The target is the Tat pathway signal protein from Pseudomonadota, possibly a single domain of it.

Target sequence: MSGKMIDRRAMIGVGGLIGAAGAMPALAQTPAAAPATPWRPAMEEQDAWMDRPGTRHRLVLDTTTIDSGTAAMFYADNFYAQNKAGYGIGPEALGVIIVFRHFSTPFGFNDAMWAKYGATIADKMKMQGEQAIRAIKGNPNLSAPAPAKPAPAAKKGDDEPPVTLAVLAERGARFAVCGIATEGMAAQLARASGGDAKAINAELRANMIPGAVIVPAGIVAVNRAQERGYSFINIVD

Starting minibinder: RRLLSRFDTEYDGRLFRIYVYDDDDDDDDGRDYLARPLDDDGDDDDDDDRYRLYFDDDDDYRIVPIRR

The two are predicted to dock like this:
């Protein structure tokens, strides 16, 4: 007998001795438990879109505000650019999910939805400046804007394009859009216009940006991405 | 008419407040876009300094004065 096997029998309840296993009831003994199967997350079929075969690294960026929803684009761009520059790893080997939840949720809506509802969305989110002007005509983060008069464009580097959701989607980034927050926005839009909240919710859900997936809740997507091997960062700036 | 949004922006080095109205009397998309400068110039000409935001076919924009 290996010492461990006899120890696991911890002959508890036999004749009242317990020296190796501590005190146990003198009554019934349970057999030594088989080694527990290590806990593993259950893989829900609905989340299979998060599986990115061939990826070597995976990152999920969580956002909850206008600022964090915008800043996450620059962090995702850095993740792609610096994996290429520093490791020679191209975007096809990188899994990126940006979660839009809470007040960042509308960044998941396509240009048609912003053209229709964007003034009201921007007002509810208290957008200002150039972003609010862009929001009147389309998703302010989706495409490179036309040059503002008369200023030149982005300052990321003179020879680098602006960072946009469309460019990130072309690199294979995906966007998890909170379904609860989408429904909440639809209710707010219905109140503002006198429209039907259920119809607006269905319209928003049918008109997302490329690479978007509507998830039951953004926090669920945060959990499920991590269980599928995504490292997590909450974008706070 | 209904106010949909109000926000501030800088245009040509000047700060403006933009008002977006749901109004199908005066423009092609059922919207009316008014602008007011926010600079403090003594207040005696504020009514004469009313502006409008226009979008062109490429979604570029201009803020231009409203003529009487």

Every structure and outcome here is a computer model's prediction, and none was measured in a lab.

## Design 1: S5->E, D12->N, R62->H

In the binder's first strand, S5 rested against target A119. Loop residue D12 only grazed target K149, and R62 made no lasting contact. The triple mutant was far less likely to bind, by the model, which could not place it reliably. Glutamate may have been crowded near A119 or repelled by target D123, but any of the three mutations could have been responsible.

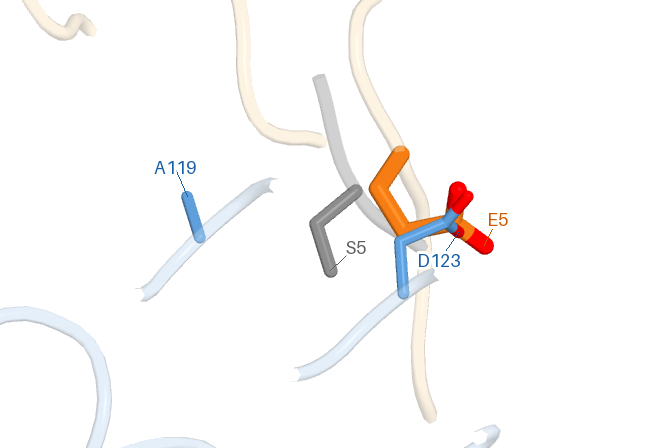
Binder S5->E overlaid on the earlier pose beside target A119 and D123, with the old side chain gray, the new one orange and target residues blue. Dashes in these pictures mark polar contacts in a single prediction; the text goes by what most predictions agree on, which may be fewer bonds.

## Design 2: R6->F

Binder R6, in the first strand, lightly touched target D123. With phenylalanine there, the design came out far behind in the prediction. F6 still brushed D123 and binder S5 gained contact with it, so the contacts did not explain the drop. Perhaps a positive charge suited this acidic neighborhood better than a hydrophobic ring.

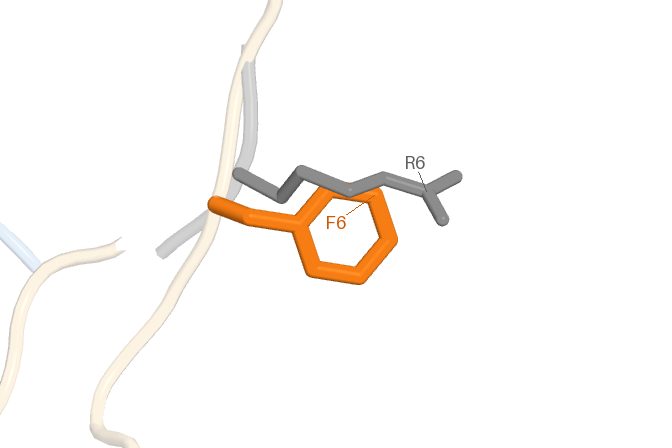
Binder R6->F, with no target residue close enough to draw.

## Design 3: L4->S, F7->W, D29->S

Binder L4 leaned on target A119, while F7 nestled among target Q128, A132, I133 and I136. Loop residue D29 had no consistent partner. This was a much poorer predicted binder, with no trustworthy pose. Serine may have sacrificed hydrophobic contact, or tryptophan may have overfilled the F7 site; neither was tested alone.

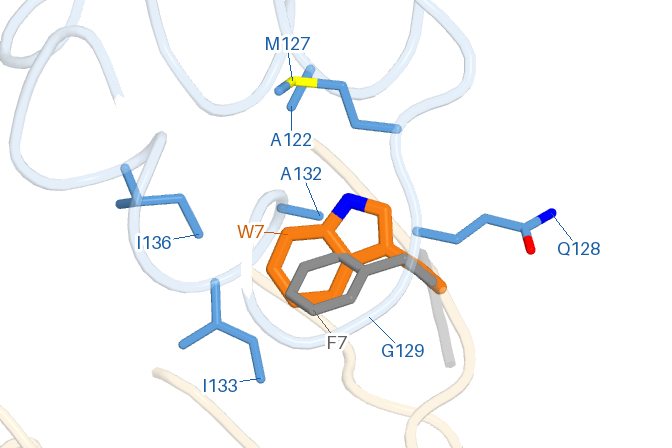
Binder F7->W with target A122, M127, Q128, G129, A132, I133 and I136.

## Design 4: L53->K

L53, in the binder's fourth strand, just reached target I136. The mutation was predicted to diminish binding sharply, and the model found no convincing complex. Lysine probably brought a charge into greasy surroundings, or disturbed the binder's own packing.

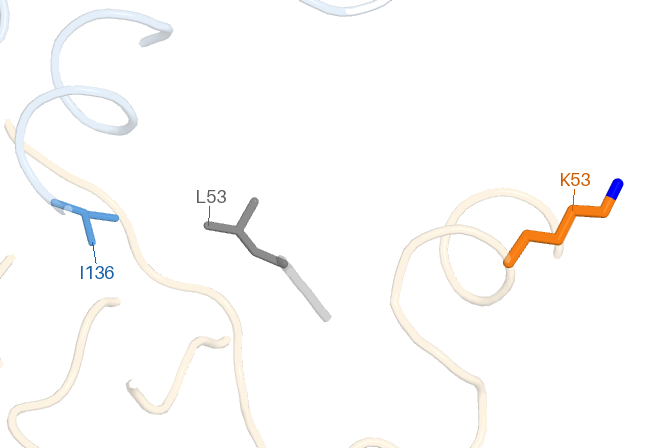
Binder L53->K overlaid on the earlier pose beside target I136.

## Design 5: D60->N

Binder D60, in the fifth strand, skimmed target A146, P147 and K149. The asparagine variant came out ahead in the prediction and became the working design. N60 still grazed A146 and P147, though no longer K149, and binder L53 now sat against target I133. Removing a charge from this very acidic binder may have let its sheet settle closer to the target's hydrophobic patch.

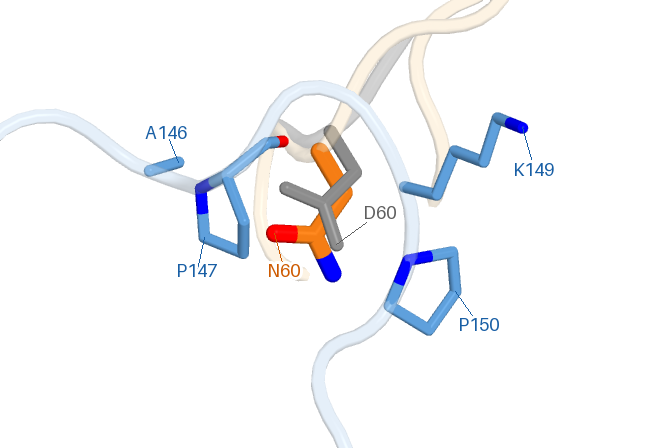
Binder D60->N with target A146, P147, K149 and P150.

## Design 6: Y11->V

Y11, in the binder's first strand, made only glancing contact with target A148 and K149. Valine was far inferior to the working design by the score. V11 no longer reached the target consistently, but that seemed too small a loss to explain the result. The ring may also have supported the binder's own structure.

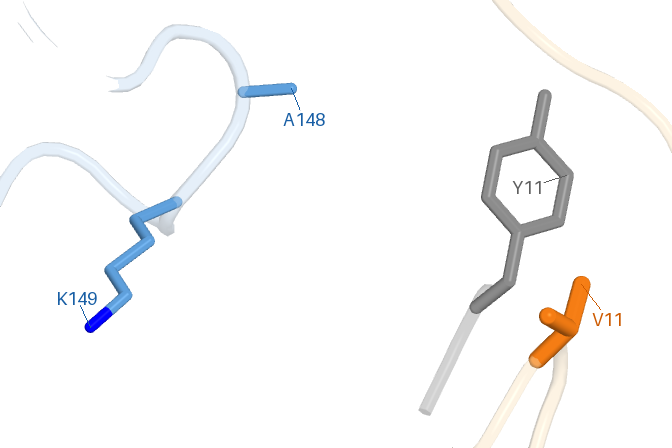
Binder Y11->V with target A148 and K149.

## Design 7: S5->A, D48->A, D59->N

Binder S5 lay against target A119, and D59, in the fifth strand, against target K137. Loop residue D48 had no regular contact. Together the mutations gave a better predicted binder, and all three joined D60->N in the working design.

A5 touched both A119 and D123, N59 stayed against K137, and A48 remained uninvolved. This design also had a hydrogen bond from binder R6's backbone to D123, and a salt bridge from binder D29 to K137. Alanine may have fitted the helix more snugly, or shedding two more negative charges may have helped. No single mutation could be credited.

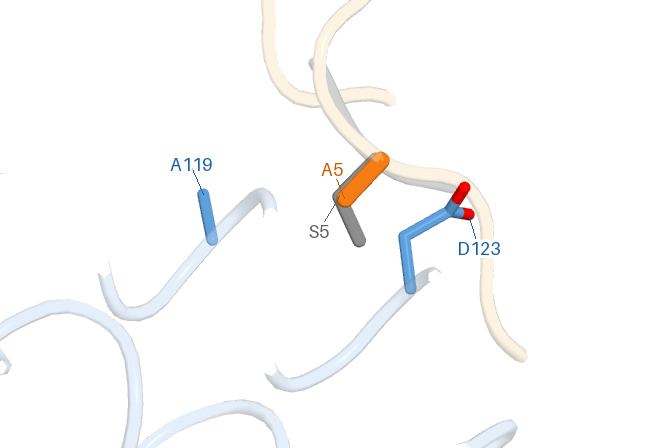
Binder S5->A with target A119 and D123.

## Design 8: A5->W

Binder A5 sat against target A119 and D123. Tryptophan there made the design much less likely to bind, by the model. The ring reached target A119, A122, A132 and I136, but binder R6 lost its backbone hydrogen bond to D123, and binder R31 lost its bond to the backbone of target K116. The bulky side chain probably wedged the strand away from the helix despite its new contacts.

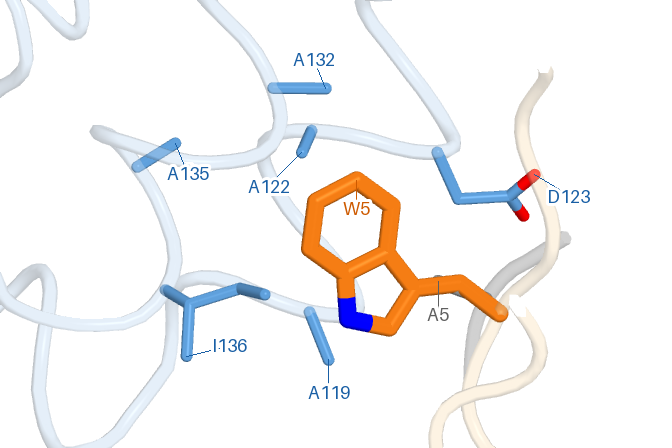
Binder A5->W with target A119, A122, D123, A132, A135 and I136.

## Design 9: R6->K, D44->E, D58->N

Binder R6 bonded to target D123 through its backbone, while loop residues D44 and D58 had no stable partners. The variant came out about level in the prediction and was not kept. K6 only brushed D123, N58 grazed target A146, and E44 made no lasting contact. Losing that hydrogen bond apparently cost little here, unless the other mutations offset it.

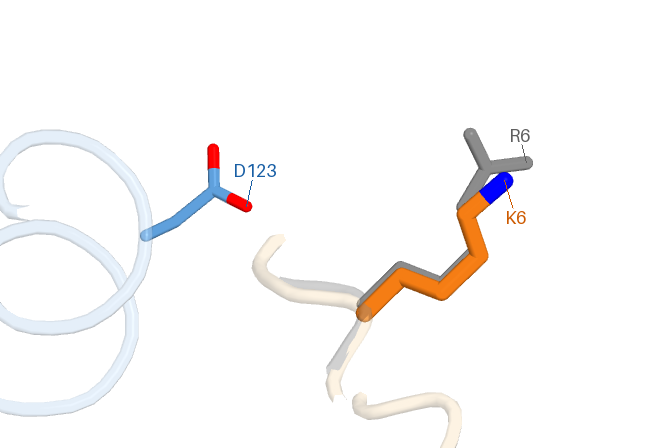
Binder R6->K, one of this design's mutations, with target D123.

## Design 10: R6->K

This time R6, with its backbone bond to target D123, was the only binder residue changed. Predicted binding was essentially unchanged, and arginine stayed. K6 retained the bond, which needed no particular side chain. Since lysine was tolerated and phenylalanine had fared badly, a long, positive side chain seemed to suit this position.

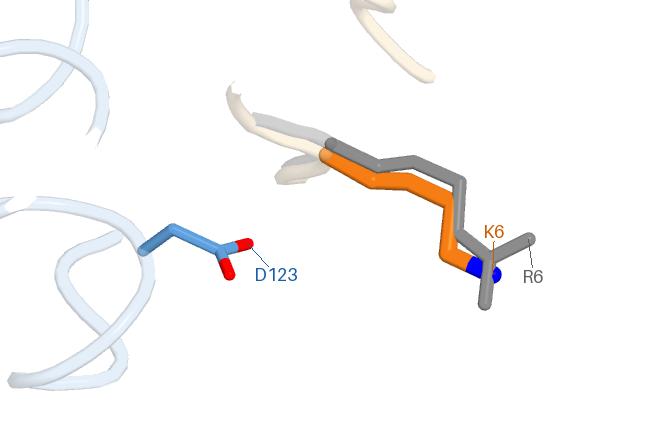
Binder R6->K with target D123.

## Design 11: R1->M

R1, at the binder's N-terminus, did not engage the target consistently. Methionine was comparable by the score and was not adopted. M1 made no lasting contact either, so this position probably contributed little to the interface.

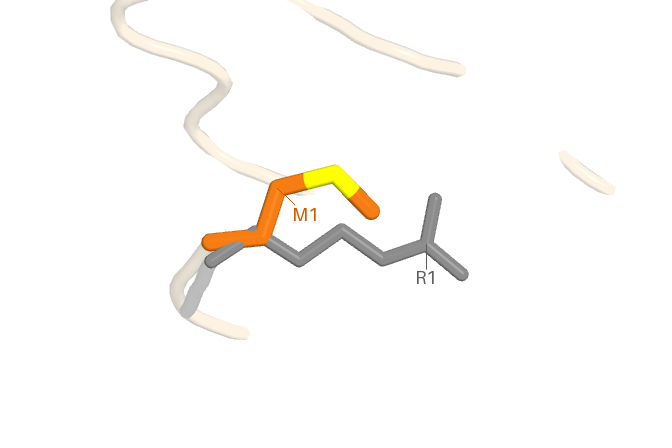
Binder R1->M, with no target residue near enough to draw.

## Design 12: A5->V, F55->M, N60->S

Binder A5 touched target A119 and D123, and N60 skimmed target A146. F55, in the fourth strand, covered target I133, I136 and K137. The combination fell far behind the working design in the prediction and could not be docked with confidence. Branched valine might have crowded the helix, or flexible methionine might have replaced the flat ring poorly, but the three effects could not be separated.

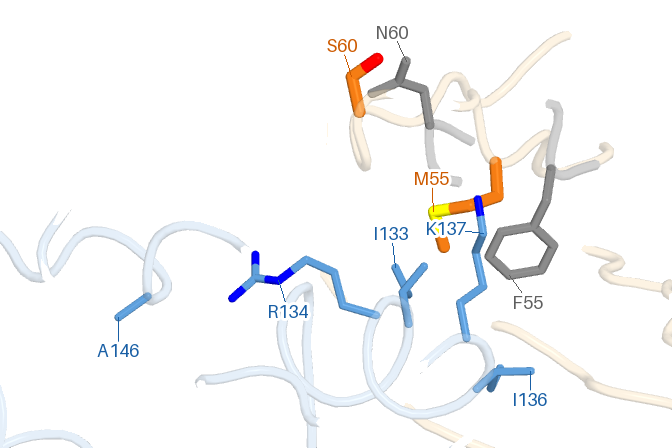
Binder F55->M and N60->S with target I133, R134, I136, K137 and A146.

## Design 13: V20->L

V20, in the binder's second strand, pressed against target I136. Although conservative, the mutation was predicted to diminish binding greatly. L20 reached target A119 as well as I136, while binder R6's backbone bond to target D123 disappeared. The extra carbon probably overfilled a tight space and shifted the neighboring strand.

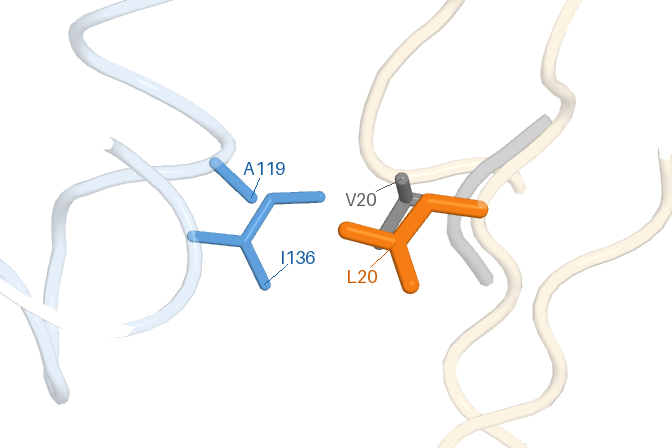
Binder V20->L with target A119 and I136.

## Design 14: A5->S, T9->I, V20->I

Binder A5 contacted target A119 and D123, T9 in the same strand met target G129 and I133, and V20 touched target I136. The result was a far poorer predicted binder than the working design.

I9 added contact with target E130, I20 added A119, and binder Y61 gained a hydrogen bond to E130. However, S5 no longer reached D123, and R6's backbone bond was lost. Isoleucine may have crowded position 20 as leucine seemed to, although the other two mutations could share the blame.

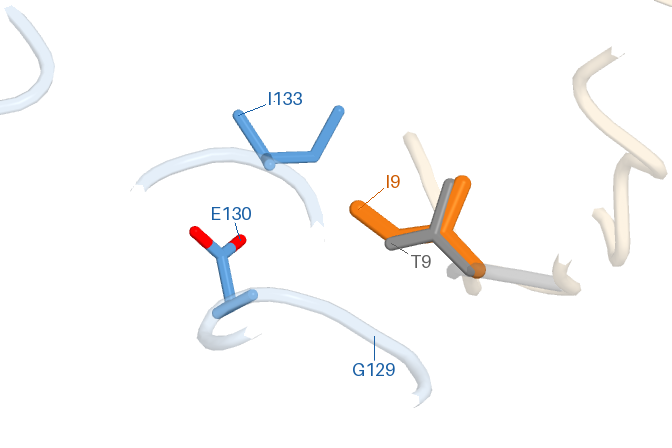
Binder T9->I with target G129, E130 and I133.

## Design 15: Y33->D

Y33, in the binder's third strand, lay against target I136. Aspartate was inferior by the score, a clear drop but not a drastic one. D33 lost steady contact with the target. Also gone were binder R6's bond to target D123, binder D29's salt bridge to target K137, and binder R31's bond to the backbone of target A115. A short, charged side chain likely could not cover I136, loosening the surrounding interface.

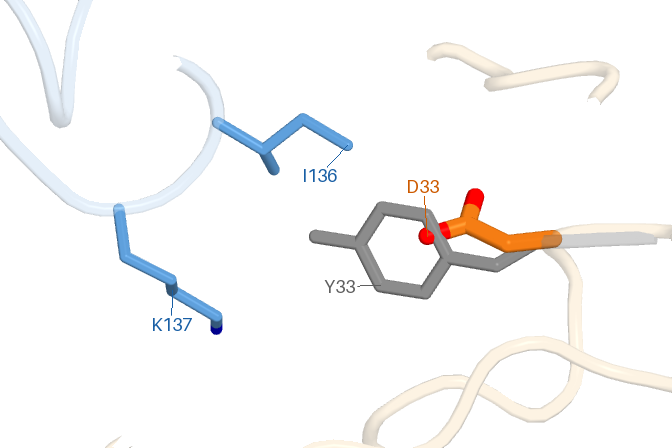
Binder Y33->D with target I136 and K137.

## What the predictions favored

The best design overall was design 7, which carried S5->A, D48->A, D59->N and D60->N. It came out ahead of the start, with a confidently predicted interface.

Final sequence: RRLLARFDTEYDGRLFRIYVYDDDDDDDDGRDYLARPLDDDGDDDDDADRYRLYFDDDNNYRIVPIRR

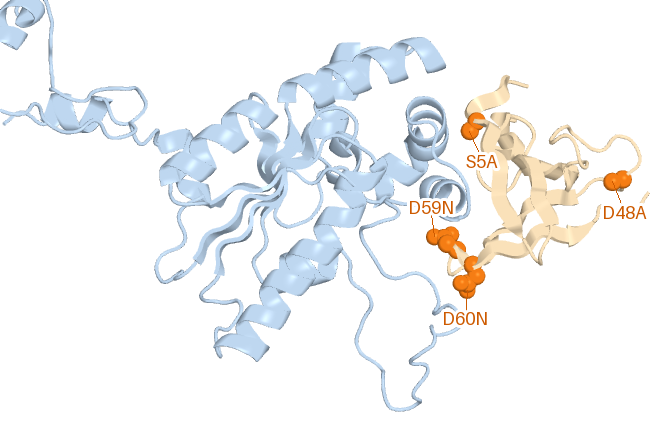
The final complex, with the target pale blue, the binder pale orange and side chains that differ from the start as orange spheres.

The predictions favored a closely fitted hydrophobic surface over target I133 and I136. Binder F7 and F55 touched both, V20 and Y33 covered I136, and T9, L53 and Y61 met I133. Single mutations supported valine at 20, tyrosine at 33 and leucine at 53. The case for phenylalanine at 7 and 55 rested on their contacts and on combined mutations.

Along the target helix bearing A119 and D123, the model preferred a small residue at binder position 5, beside L4, and arginine or lysine at 6. Polar contacts ringed the patch: binder D8's backbone bonded to target Q128 and G129, R2 to the backbone of target A192, and R31 to the backbones of target A115 and K116, while D29 paired with target K137. At the edge, neutral asparagine was favored over aspartate at binder position 60.

The changes to avoid were extra bulk at binder positions 5 and 20, charge at 33 and 53, phenylalanine at 6, and valine in place of Y11. Larger side chains often touched more of the target yet lowered predicted binding, probably because they disturbed an already close fit.